Researcher: The target is a phage tail assembly chaperone-like domain-containing protein: MIYKKAYPGNPLTTMEHLRQGRNNLLNACDWTQMPDCQLTNTEKAAWATYRQQLRDLPATYSNDNNIEDIVWPQTPID

The starting binder is a nanobody: EVQLVESGGGLVQAGGSLGLSCSASGLTSRLLSMGWYRQAPGKQREFVARIDVAGRIDYADTVKGRFTISRDNAKNTVYLQMNSLKPEDTAVYYCSSEDIFGEDYWGQGTLVTVSS

Backbone model:
Amino acid sequence: MIYKKAYPGNPLTTMEHLRQGRNNLLNACDWTQMPDCQLTNTEKAAWATYRQQLRDLPATYSNDNNIEDIVWPQTPID
Amino acid sequence: EVQLVESGGGLVQAGGSLGLSCSASGLTSRLLSMGWYRQAPGKQREFVARIDVAGRIDYADTVKGRFTISRDNAKNTVYLQMNSLKPEDTAVYYCSSEDIFGEDYWGQGTLVTVSS
């Protein structure tokens, strides 16, 4: 299912959107945790920290929050 | 809501180089990727280059080795360095982005003309 802004009939709650976005971010950086990736150990650790922040994110929000107000963790690039 | 603004387009001789930039503003922490598409007159828009949130880069075969995408995260800006330009690179170049919910954003486009 492809989510679109302003798509009528998308009934996702804030927490469902949060988990969808969180999972998409985790999927985009799964490669940083592979044993053979070209990152240094320091870079891999920074990505592991970012990924843990993503996994912890649902604990700080609820369906009473607006999806636009979620503060997403910052990537360690640069 | 994310806004994308391109700059850097213009007229250049075949064999020359040109740099494009695209600045993102708004809810930029939600972006999975930023990149470039182009559309020549009478043709469908085609993919050029993309850089994702983890720094992975993808190029269209037609530009690989000649174009380089890069990003400055502090400025929410992506760049496209175009070298060894050919007349067939003439197109309107659009900055694009996809967010973590599948929404697509597009800039206004910037014209690149490569003369022979």

How does it sit?

Modeller: All structures and binding effects here are computed, not measured. Numbering runs sequentially along each chain, without an antibody scheme.

The nanobody lies mostly against helices. In CDR1, Arg30 hydrogen-bonds to the backbone of target Ile67 and touches Glu68, while Leu32 rests on target Asn24 and Leu25. In CDR2, Val53 meets target Leu25 and Thr75, Ala54 nestles against target Cys29, Trp31 and Trp47, and Arg56 leans on that same Trp31. In CDR3, Ile100 covers target Gly21, Leu25 and Trp72, its backbone hydrogen-bonding to Asn24, and Phe101 contacts target His17, Gly21 and Ile67.

Researcher: What happens with binder swaps p.Ser29Thr and p.Leu32Asn in CDR1, plus p.Gly102Ala in CDR3?

Modeller: This mutant is predicted to bind far more weakly, so the start remains the incumbent. No reliable pose emerges. Ser29 and Gly102 only graze the target, so I suspect polar asparagine poorly replaces leucine against target Leu25, but the swaps are not separated.

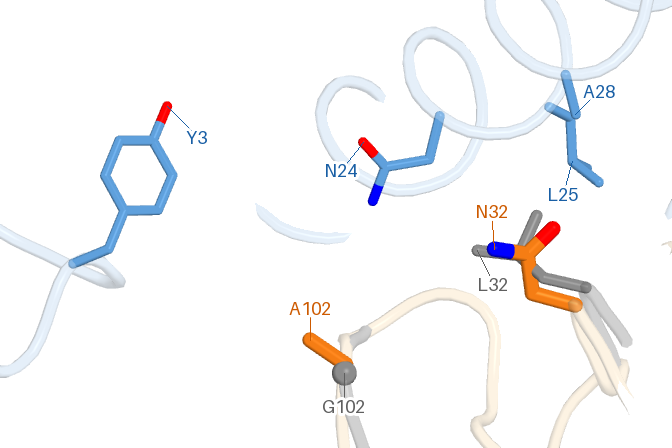
Swaps p.Leu32Asn and p.Gly102Ala near target Tyr3, Asn24 and Leu25, with old side chains gray, new ones orange and target residues blue. Each close-up shows one of several predicted models, with close polar atoms joined by dashes; the description keeps to bonds found in a majority of the models.

Researcher: And p.Leu32Val alone?

Modeller: Predicted binding is much weaker, and the mutant cannot be placed confidently. Valine is hydrophobic but shorter and branched nearer the backbone, so it may not reach target Asn24 and Leu25.

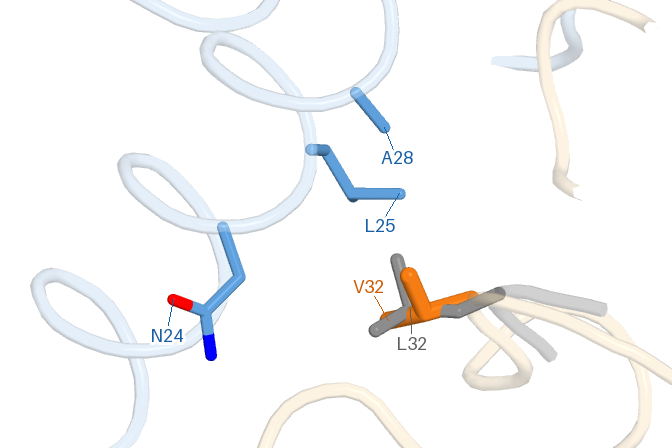
Swap p.Leu32Val near target Asn24, Leu25 and Ala28.

Researcher: What about p.Arg30Ser, with p.Asp99Ser and p.Asp104His in CDR3?

Modeller: It is predicted to bind more tightly and becomes the incumbent. The contacts do not explain why: position 30 releases target Ile67 and Glu68, Leu32 loosens from target Asn24, Ser99 merely brushes target Ile2, and His104 has no lasting partner. Removing two negative charges might help.

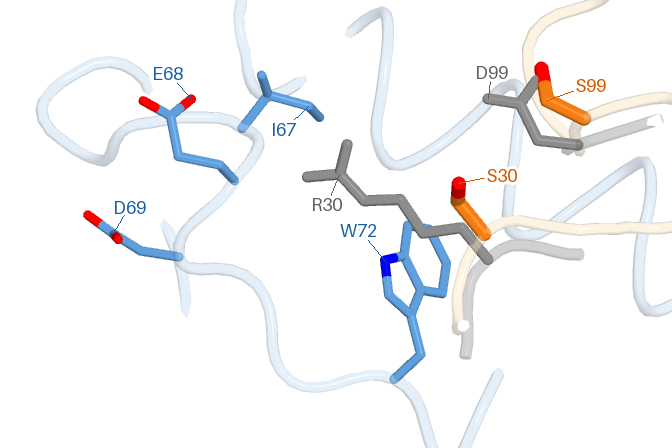
Swaps p.Arg30Ser and p.Asp99Ser with target Ile67, Glu68 and Trp72.

Researcher: How do p.Leu32Arg, p.Val53Ile and p.Ile100Leu fare together?

Modeller: They are predicted to bind far more weakly than the incumbent, with no dependable pose. All three positions border target Leu25, where a new charge and reshaped hydrophobic side chains could spoil the fit.

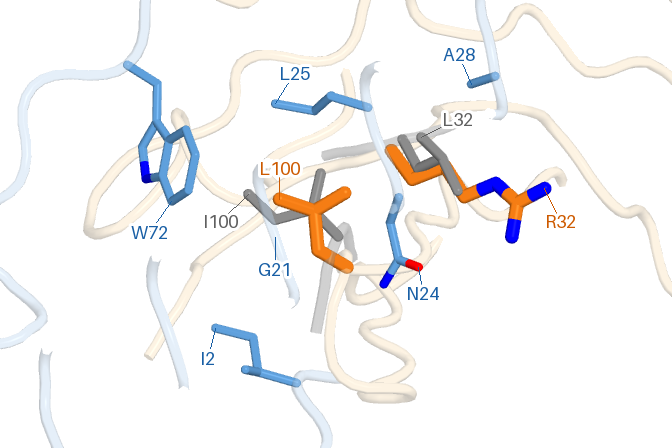
Swaps p.Ile100Leu and p.Leu32Arg near target Gly21, Asn24, Leu25 and Trp72.

Researcher: And p.Ser30Arg, restoring the arginine?

Modeller: Tighter binding is predicted, and this swap carries forward alongside Ser99 and His104. Where serine has no stable contact, arginine now lies against target Trp72, hydrogen-bonds to the Pro73 backbone and forms a salt bridge with Asp78. These differ from its starting partners, and its length and positive tip seem suited to this loop. Binder Leu32 also regains target Asn24.

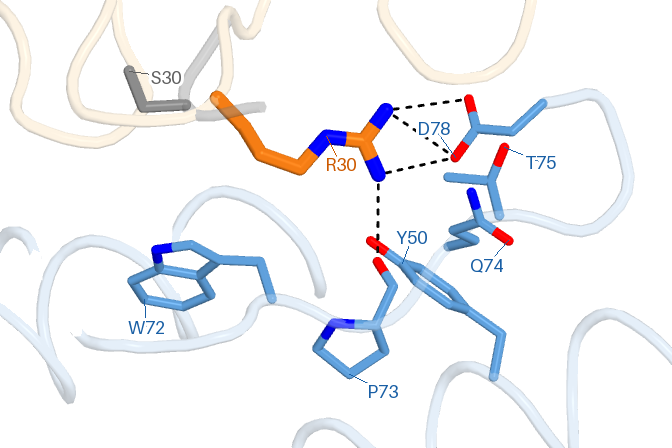
Swap p.Ser30Arg near target Trp72, Pro73 and Asp78.

Researcher: What does p.Arg30Asp do?

Modeller: The mutant is predicted to bind much more weakly. Its placement is uncertain, but short, negative aspartate would presumably forfeit arginine's bonds and repel target Asp78.

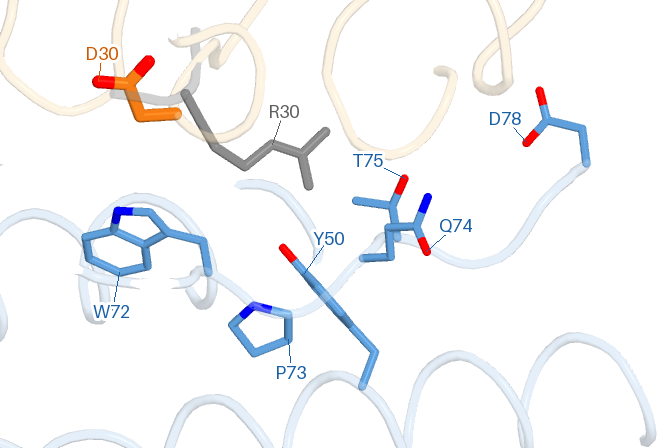
Swap p.Arg30Asp near target Trp72, Pro73 and Asp78.

Researcher: Take p.Leu32Gln, p.Ala54Arg and p.Ile100Ser together.

Modeller: Computed binding weakens sharply, leaving no trustworthy pose. Each CDR trades a nonpolar contact residue for a polar or charged one, and arginine may crowd target Trp31 and Trp47. No single swap can be blamed from this mutant.

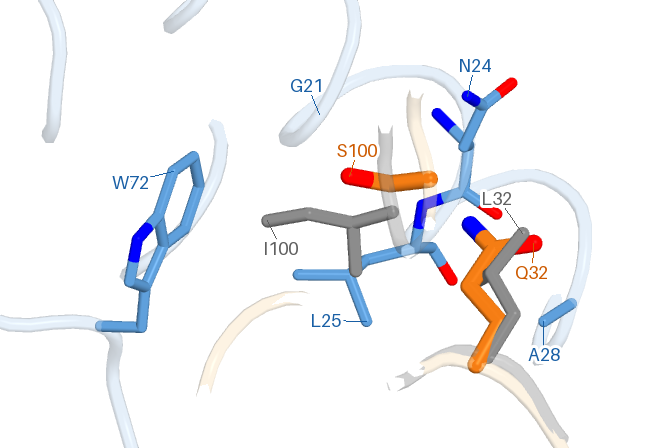
Swaps p.Ile100Ser and p.Leu32Gln, overlaid on the incumbent's pose, near target Gly21, Asn24, Leu25 and Trp72.

Researcher: And p.Ile100Ser by itself?

Modeller: That is predicted to bind far more weakly. Serine keeps target Gly21, Leu25 and the backbone bond to Asn24, but loses Trp72. Although binder Ser29 picks up that tryptophan, isoleucine's hydrophobic bulk appears hard to replace.

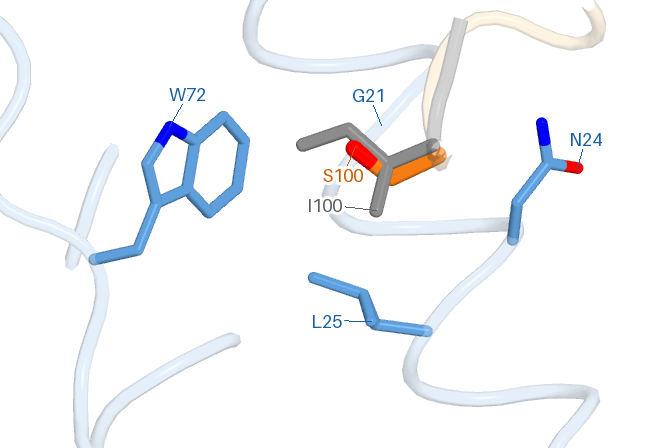
Swap p.Ile100Ser near target Gly21, Asn24, Leu25 and Trp72.

Researcher: What of p.Leu32Ile, p.Ala54Met and p.Ile100Gln?

Modeller: Much weaker binding is expected, and the pose is unresolved. Methionine may overfill alanine's niche, glutamine brings polarity to target Leu25 and Trp72, and isoleucine branches differently from leucine. Any could contribute.

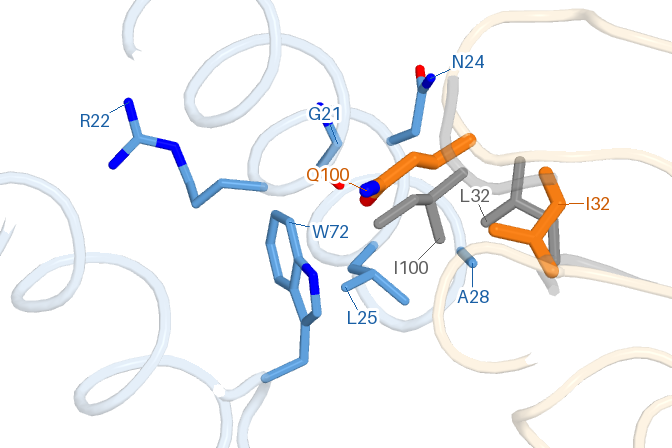
Swaps p.Ile100Gln and p.Leu32Ile, overlaid on the incumbent's pose, near target Gly21, Asn24, Leu25 and Trp72.

Researcher: How about an aromatic ring, p.Leu32Tyr?

Modeller: It is predicted to bind far more weakly. Tyrosine loses leucine's hold on target Asn24 and Leu25, and the nanobody shifts. Binder Leu31 gains target Trp72, but Ala54, Ile100 and Phe101 lose target Trp31, Trp72 and Ile67 respectively. The ring seems too large, disturbing the other loops too.

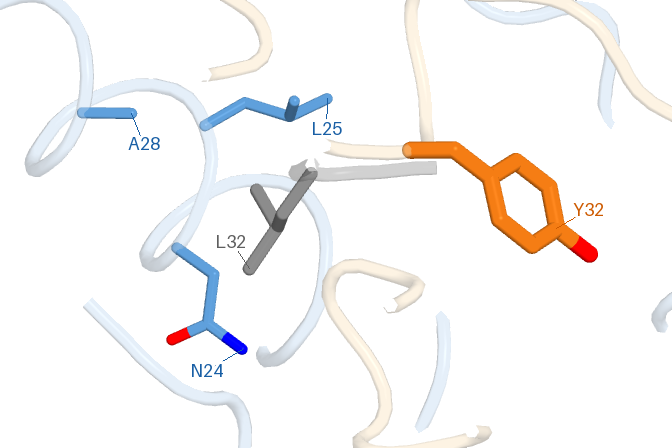
Swap p.Leu32Tyr near target Asn24, Leu25 and Ala28.

Researcher: And p.Arg56Ile in CDR2?

Modeller: Modelled binding is much weaker. Isoleucine still touches target Trp31, yet binder Leu32 loses target Asn24 and Leu25. Arginine may offer a cation–π attraction to tryptophan, though the local contacts leave the loss unexplained.

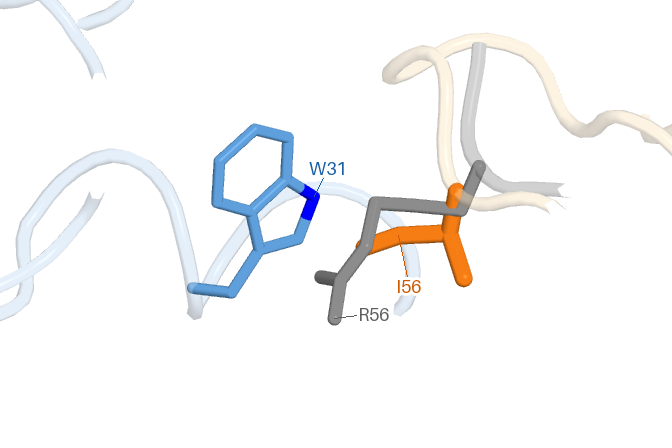
Swap p.Arg56Ile beside target Trp31.

Researcher: What follows from p.Ala54Pro?

Modeller: This mutant is predicted to bind far more weakly, without a credible pose. Proline could crowd alanine's place against target Cys29, Trp31 and Trp47, or distort CDR2 by constraining its backbone.

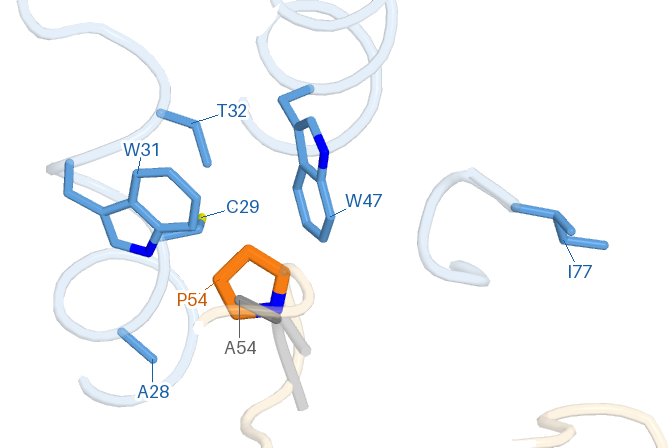
Swap p.Ala54Pro near target Cys29, Trp31 and Trp47.

Researcher: Consider p.Arg30Lys, p.Ile100Thr and p.Gly102Ile.

Modeller: Together they greatly weaken predicted binding. Lysine keeps the salt bridge to target Asp78 but exchanges Trp72 and Pro73 for Thr75. Threonine also loses target Trp72. Ile102 gains target Asn24, while binder Val53 leaves target Leu25. Uncovering the tryptophan is a plausible shared cause.

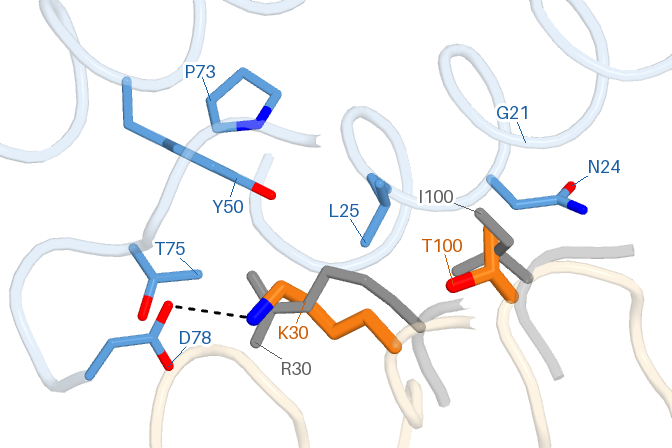
Swaps p.Ile100Thr and p.Arg30Lys near target Gly21, Leu25, Thr75 and Asp78.

Researcher: And p.Thr28Arg in CDR1?

Modeller: It is predicted to bind more tightly, making it the incumbent. Threonine already touches target Glu68; arginine keeps that contact and adds a salt bridge. This charge pairing apparently outweighs a lost hydrogen bond between framework Asn73 and the backbone of target Ile77.

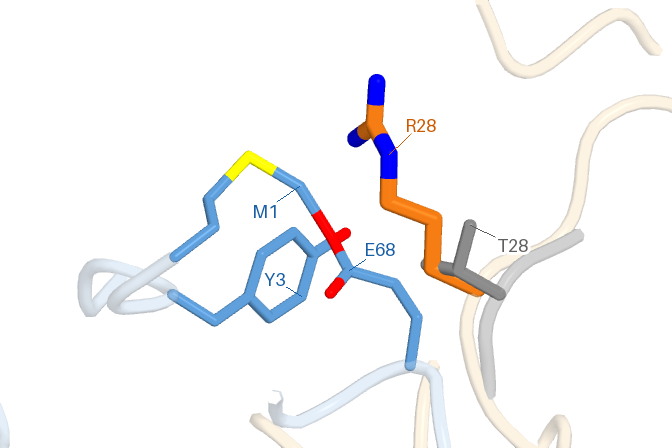
Swap p.Thr28Arg near target Met1, Tyr3 and Glu68.

Researcher: What about p.Leu32Phe, p.Val53Phe and p.Phe101Tyr?

Modeller: The prediction is far weaker binding. Phe32 meets target Ala28 instead of Asn24 and Leu25, while Phe53 extends from target Leu25 to Ala28, Tyr50 and Thr75. Tyr101 retains its ring contacts but loses a backbone hydrogen bond to target Gln20. Binder Arg30 loses its bond to target Pro73, and Ala54 leaves target Cys29 and Trp31. The added bulk may prop the interface open.

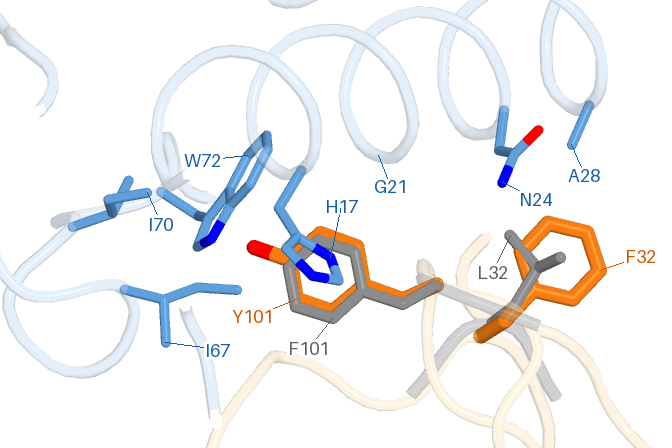
Swaps p.Phe101Tyr and p.Leu32Phe near target His17, Asn24, Ala28, Ile67 and Trp72.

Researcher: And p.Arg30Glu?

Modeller: This mutant is predicted to bind more weakly. Glutamate stays against target Trp72 but loses the bonds to Pro73 and Asp78. Its extra length may explain why it suffers less than aspartate despite the same charge.

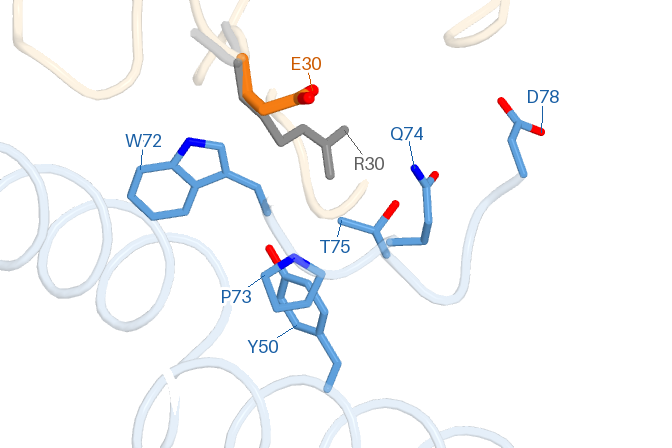
Swap p.Arg30Glu near target Trp72, Pro73 and Asp78.

Researcher: Which design is best overall?

Modeller: The one carrying p.Thr28Arg, p.Asp99Ser and p.Asp104His, with Arg30 restored: EVQLVESGGGLVQAGGSLGLSCSASGLRSRLLSMGWYRQAPGKQREFVARIDVAGRIDYADTVKGRFTISRDNAKNTVYLQMNSLKPEDTAVYYCSSESIFGEHYWGQGTLVTVSS

It is predicted to bind far more tightly than the start, with a confidently modelled interface.

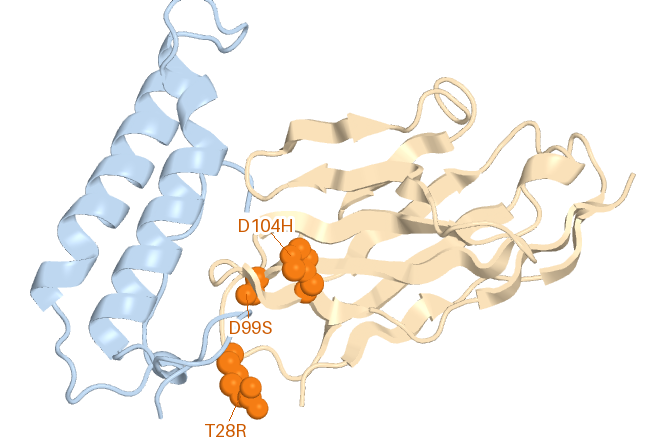
The final complex, with the target pale blue, the binder pale orange and side chains differing from the start as orange spheres.

Researcher: What does this target want from a binder?

Modeller: The predictions favor a closely fitted hydrophobic centre: binder Leu32, Val53 and Ile100 around target Leu25, Ile100 and Phe101 reaching target Trp72, and small Ala54 beside target Trp31 and Trp47. Around it they favor arginines: at 28 for target Glu68, at 30 for Trp72, Pro73 and Asp78, and at 56 for Trp31. Binder Ser99 and His104 are supported only as a pair, and Val53 and Phe101 are never changed alone.

They disfavor acidic residues at binder position 30, valine or tyrosine at 32, proline at 54, isoleucine at 56 and a small polar side chain at 100. In the centre, shape appears to matter as much as hydrophobicity.